Side-chain replacements in a minibinder against UPF0235 protein GX581_07540

The target was UPF0235 protein GX581_07540 from Syntrophomonadaceae: MTGHGLNLNEAAGGIRLEVKVQPRSAKNMVNGVQEGRLKLKITSPPVEGEANKMLVDYLSRLLALPKKNISIIKGDTSSHKLLEISGITREDLLSKLGLQ

The starting design was an 87-residue minibinder: SETERKLEELADKVFDLEKELKKKYPGLEIFIILRNNSQVIILVRFKGRTLYKPFYFDIDDPESIKETVEEIRKSTIEFVEKVKALQ

The site comprised the target's strand from M29 to G32, the preceding loop at K27, strand residue K41, a helix bearing Y58, R61 and L62, and the C-terminal stretch from S95 onward. The binder's first strand paired with the target strand through backbone hydrogen bonds, while its first helix and its second and third strands met the surrounding surface. All structures and binding changes described here were computed, and none was measured.

The first round made the replacement I33L in the binder's first strand, where isoleucine had rested against target V30, L97 and G98. Swapped into the starting design, it was predicted to boost binding greatly. Leucine kept those neighbours and also reached target L62, while binder Y52 gained a hydrogen bond to the backbone of target S95. Branching farther from the backbone probably let the side chain fill this hydrophobic patch more fully. The variant became the running best.

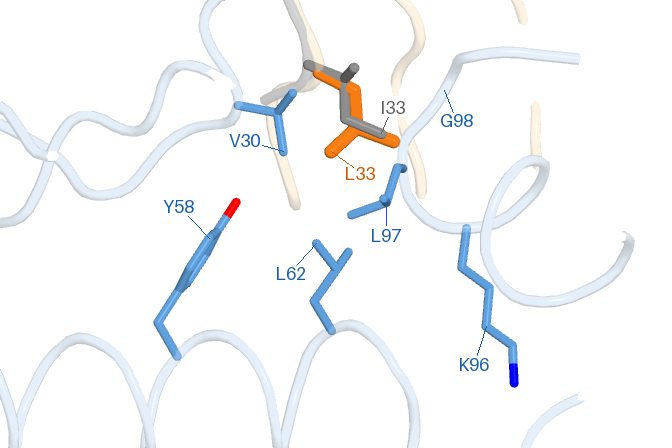
I33L is shown with the old side chain in gray, the new one in orange, and target residues including V30, L62, L97 and G98 in blue. Dashes in these pictures mark polar contacts in a single prediction; only those that persist from model to model count as bonds in the text.

The Y52I variant was built from the running best, replacing a third-strand tyrosine that lay against target G98 and bonded to the S95 backbone. It was modelled as the stronger binder. Isoleucine gave up those contacts and settled against target K96, as did binder L43. Nonpolar packing along the lysine's hydrocarbon stem may have been worth more than the lost hydrogen bond. Y52I was carried forward with I33L.

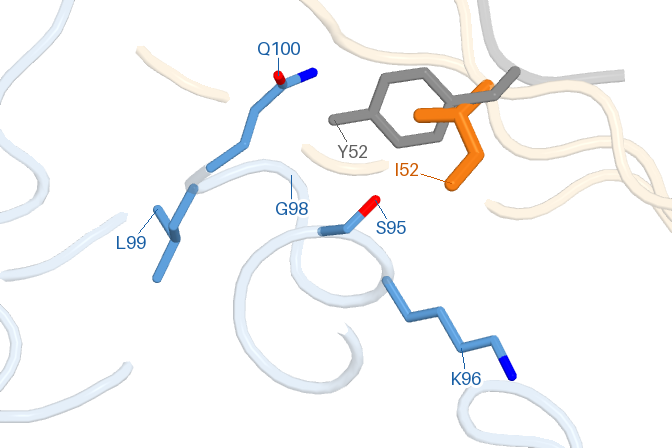
Y52I is shown beside target S95, K96 and G98.

Next came R45K in the second strand, where arginine donated hydrogen bonds to the backbone of target R61 and L62, close to the like charge of target K96. With lysine there, binding was expected to be poorer. Only the bond to R61 remained, suggesting that a single amino group could not span the backbone carbonyls as the broader guanidinium had. R45 was retained.

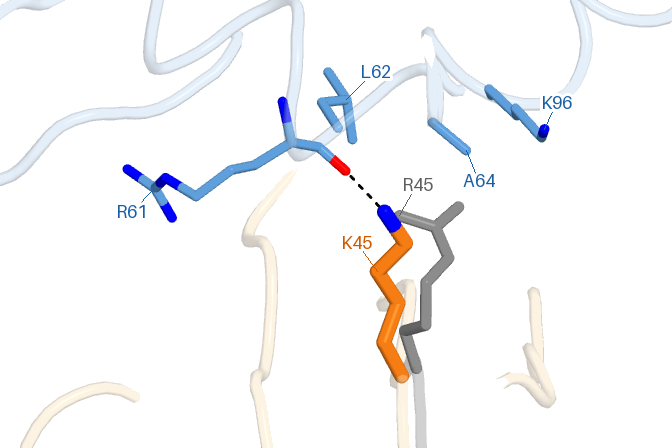
R45K is shown with target R61, L62, A64 and K96.

E29Q replaced a first-strand glutamate that formed a salt bridge with target R61. In the computational screen, it was predicted to weaken binding sharply, and it was dropped. The variant could not be placed reliably on the target, so its contacts were unknown. Because glutamine is nearly the same size as glutamate, the lost negative charge was the likeliest cause.

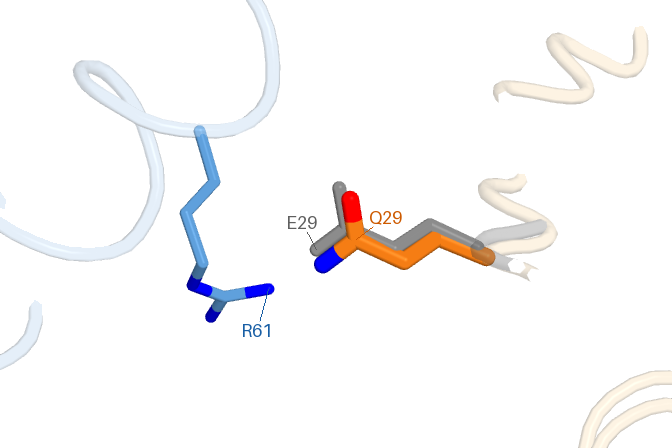
E29Q is overlaid on the earlier design's pose beside target R61.

L34A shortened a first-strand leucine that touched target M29 and N31 and made backbone hydrogen bonds with target V30 and G32. For the modelled complex, this was a strongly affinity-reducing change, and leucine stayed. No dependable bound arrangement emerged. Alanine can make the same backbone bonds, so the strand pairing may have needed support from the larger side chain.

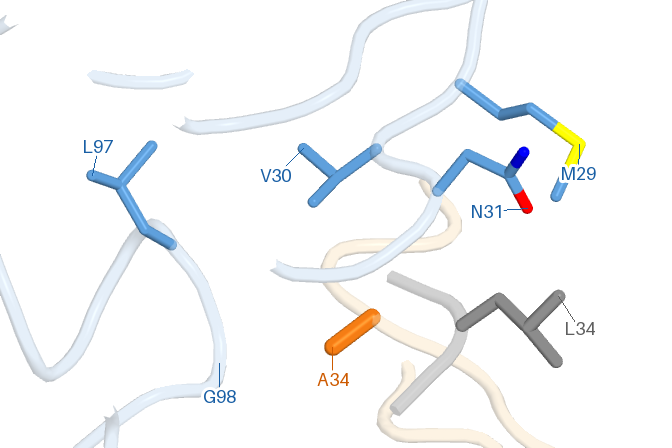
L34A is laid onto the earlier design's pose near target M29, V30 and N31.

F15Q altered the binder's first helix, where phenylalanine leaned on target K27. The prediction was that the target would find this variant an essentially unchanged partner. Glutamine lay against K27 too, which suggested that the contact did not require an aromatic ring. The running best kept F15.

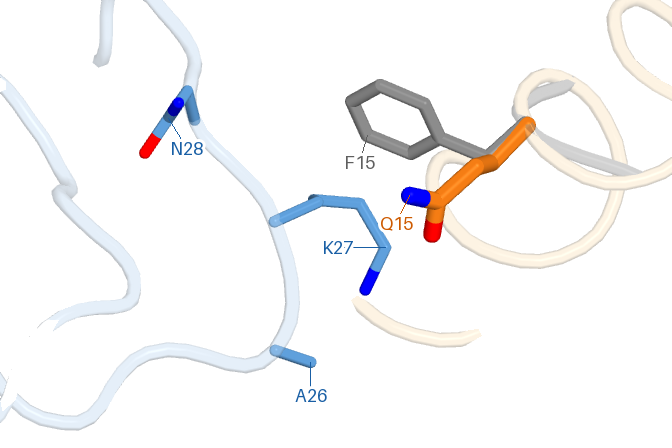
F15Q is shown with target A26, K27 and N28.

L34Q returned to the binder leucine that sat against target M29 and N31 in the paired strands. Introduced into the running best, it severely impaired predicted binding and was set aside. Its position on the target was uncertain. Taken with the alanine result, this implied that the position needed both bulk and nonpolar character.

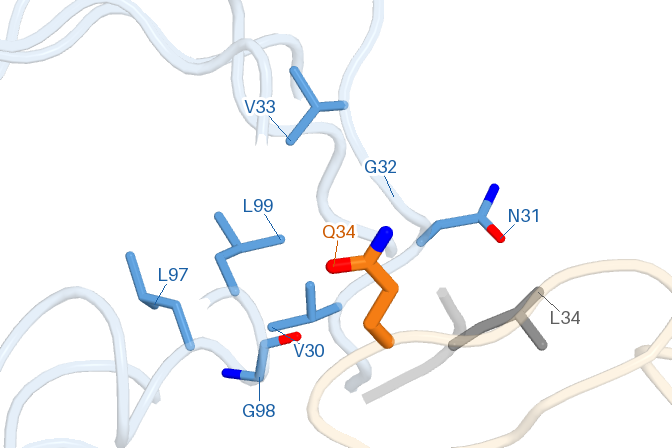
L34Q is superimposed on the earlier design's pose near target V30, N31, G32 and V33.

The D12S variant changed a first-helix aspartate that only grazed target A26 and K27. It was computed to be by far the weaker binder, with no trustworthy placement, and was not kept. The aspartate's slight contacts did not explain so large a loss, although attraction to the positive K27 may have contributed.

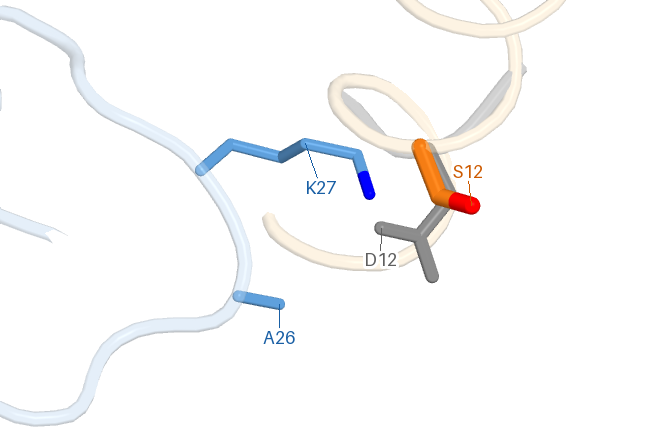
D12S is overlaid on the earlier design's pose beside target A26 and K27.

D12V put a nonpolar, branched side chain at the same position on the fringe of target A26 and K27. With this replacement, binding was expected to be much poorer, and D12 remained. Again the bound geometry was unresolved. Neither a polar nor a nonpolar neutral residue had substituted for aspartate, which pointed tentatively to its charge.

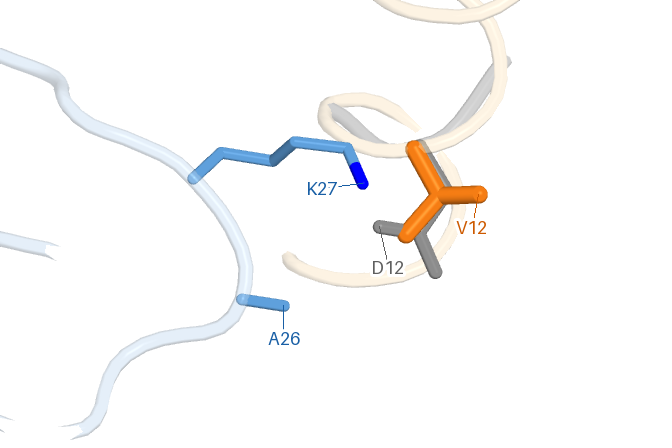
D12V is laid onto the earlier design's pose beside target A26 and K27.

R45I exchanged the second-strand arginine that bonded to the backbone of target R61 and L62. The screen predicted greatly weakened binding, so the running best stood. No reliable complex was obtained. Isoleucine suits a strand and would remove any repulsion from target K96, but its side chain cannot donate hydrogen bonds, which probably mattered more.

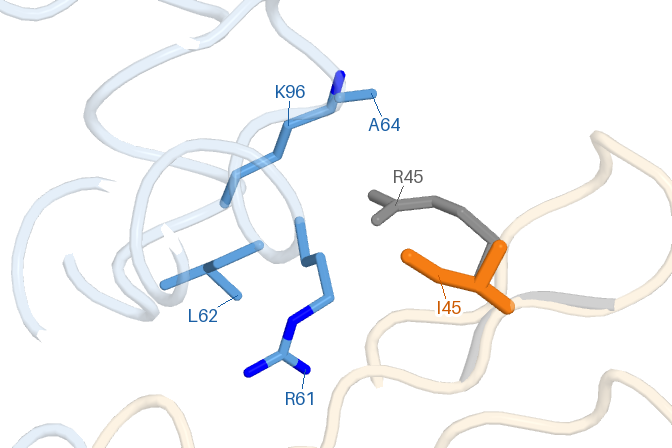
R45I is superimposed on the earlier design's pose with target R61, L62 and K96.

I41N replaced a second-strand isoleucine that rested on target G98. In the modelled complex, it was an affinity-enhancing change. Asparagine preserved that contact and added a hydrogen bond to the G98 backbone. Glycine leaves its backbone accessible, so a short polar side chain plausibly suited this spot better than a purely nonpolar one. The running best became I33L/Y52I/I41N.

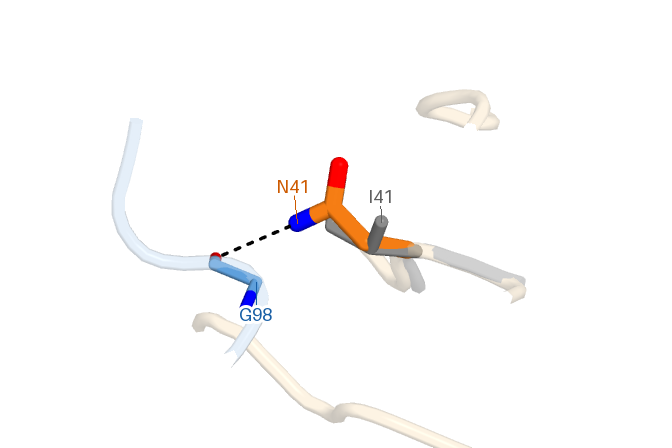
I41N is shown beside target G98.

D60N neutralized an aspartate in a binder loop that had no persistent contact with the target. The variant was predicted to be about as tight a partner as before. Asparagine also stayed free of lasting contacts, consistent with a position outside the interface, and it was not adopted.

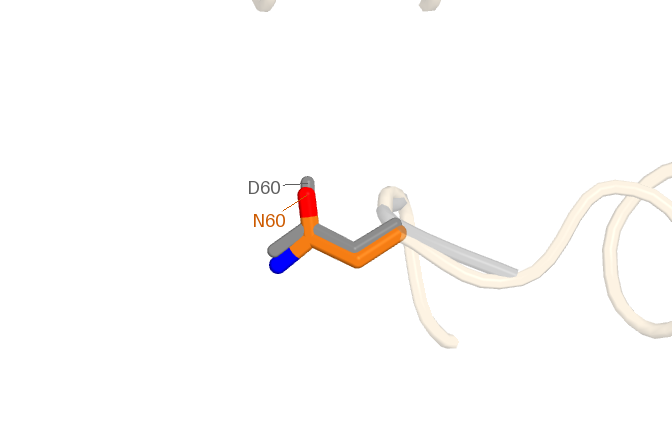
D60N is shown with no target residue near enough to be drawn.

R45P placed proline where binder arginine had bonded to the backbone of target R61 and L62. Swapped into the running best, it heavily impaired computed binding and was discarded. Proline held no stable contact with the target, and binder I52 lost its hold on target K96, although binder L43 now touched target L62. As with lysine and isoleucine, missing hydrogen bonds offered a likely explanation, and proline may also have distorted the strand.

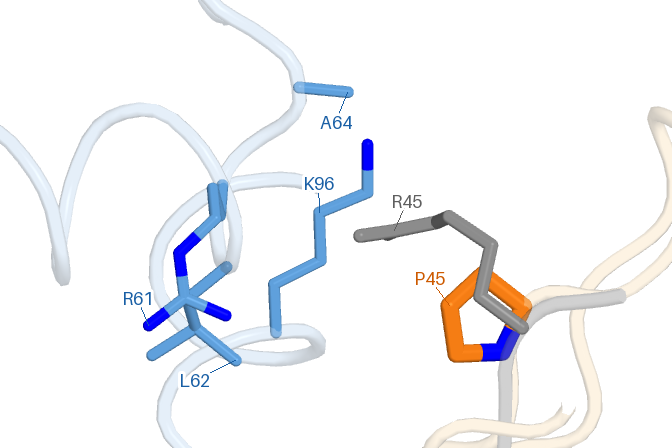
R45P is shown with target R61, L62, A64 and K96.

The F31E variant replaced a first-strand phenylalanine nestled against Y58, R61 and L62 on the target helix. It was modelled as much the weaker binder, and F31 was kept. No credible binding geometry was found. Despite the nearby positive charge of R61, glutamate was probably a poor substitute for a ring covering a largely nonpolar surface.

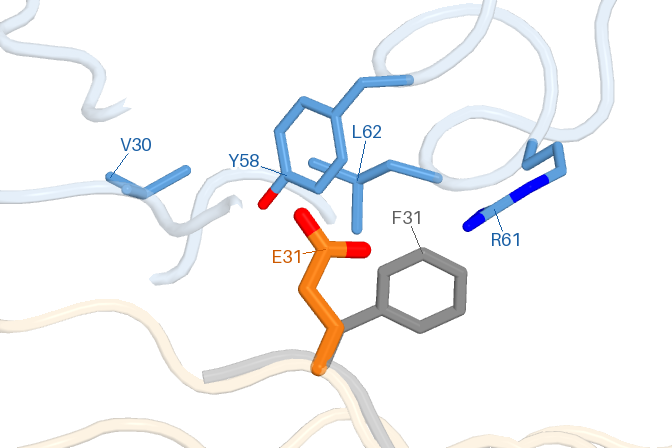
F31E is overlaid on the earlier design's pose with target V30, Y58, R61 and L62.

R35L changed a first-strand arginine that lay against target L99. With leucine in its place, binding was expected to be far poorer, so arginine stayed. The new side chain only brushed target G32, G98 and L99. Although leucine might seem a natural partner for L99, it may have lacked the reach to engage the target's tail.

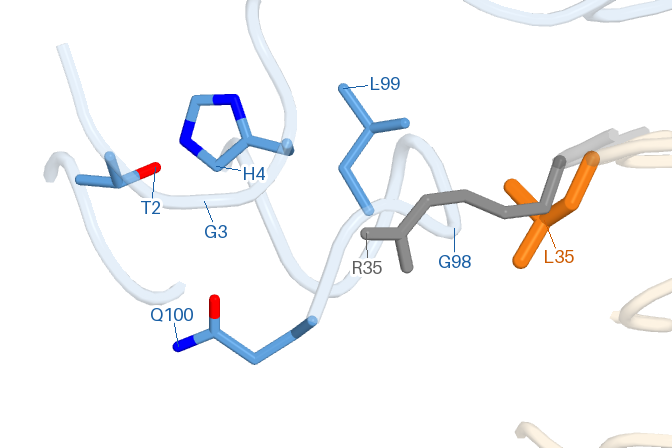
R35L is shown near target T2, G3, H4, G98, L99 and Q100.

E29D shortened the binder glutamate that formed the salt bridge with target R61. It was predicted to leave binding about unchanged and was not carried forward. Aspartate made no sustained contact with the target, so the salt bridge itself appeared dispensable. Set beside E29Q, this suggested that a negative charge near R61 mattered more than a fixed pairing.

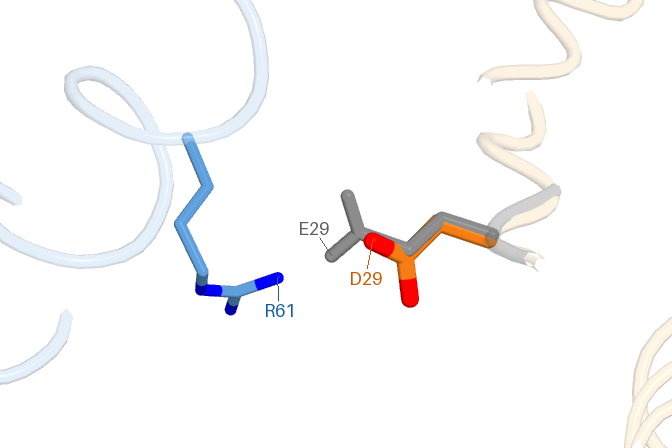
E29D is shown beside target R61.

The best design overall was I33L/Y52I/I41N, predicted to bind far better than the start through a confidently modelled interface: SETERKLEELADKVFDLEKELKKKYPGLEIFILLRNNSQVNILVRFKGRTLIKPFYFDIDDPESIKETVEEIRKSTIEFVEKVKALQ

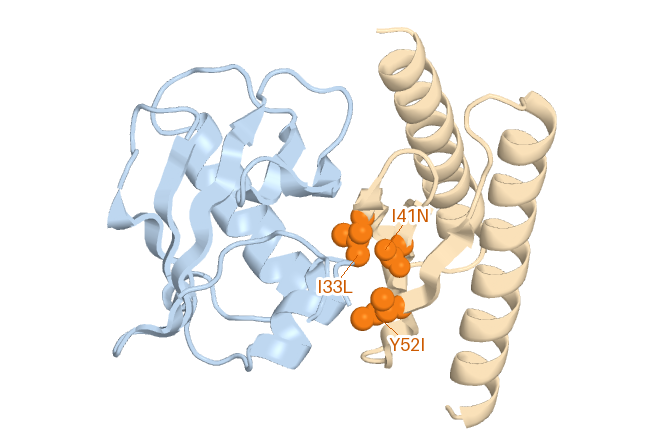
The final complex is shown with the target in pale blue, the binder in pale orange, and the side chains that differ from the start as orange spheres.

The predictions favored a binder whose first strand paired with target V30 and G32 through the backbone of I32 and L34, supported by substantial nonpolar side chains: phenylalanine at 31 against the target helix, leucine at 33 reaching target L62, and leucine at 34. Along the target's C-terminal stretch, they favored isoleucine at binder position 52 beside K96, asparagine at 41 bonding to the G98 backbone, and a long arginine at 35 reaching L99. At binder position 45, arginine bridged the backbone of target R61 and L62 and outperformed every alternative tried.

They also favored negative charge at binder position 29, near target R61, and at position 12, which formed a salt bridge with target K27 in the final model. Binder E8 paired with target K41 but was never varied, while positions 15 and 60 each tolerated the one replacement tried. On these predictions, the changes to avoid were neutralizing binder position 12 or 29, putting an acid at 31, making 34 small or polar, and giving up the arginine at 35 or 45.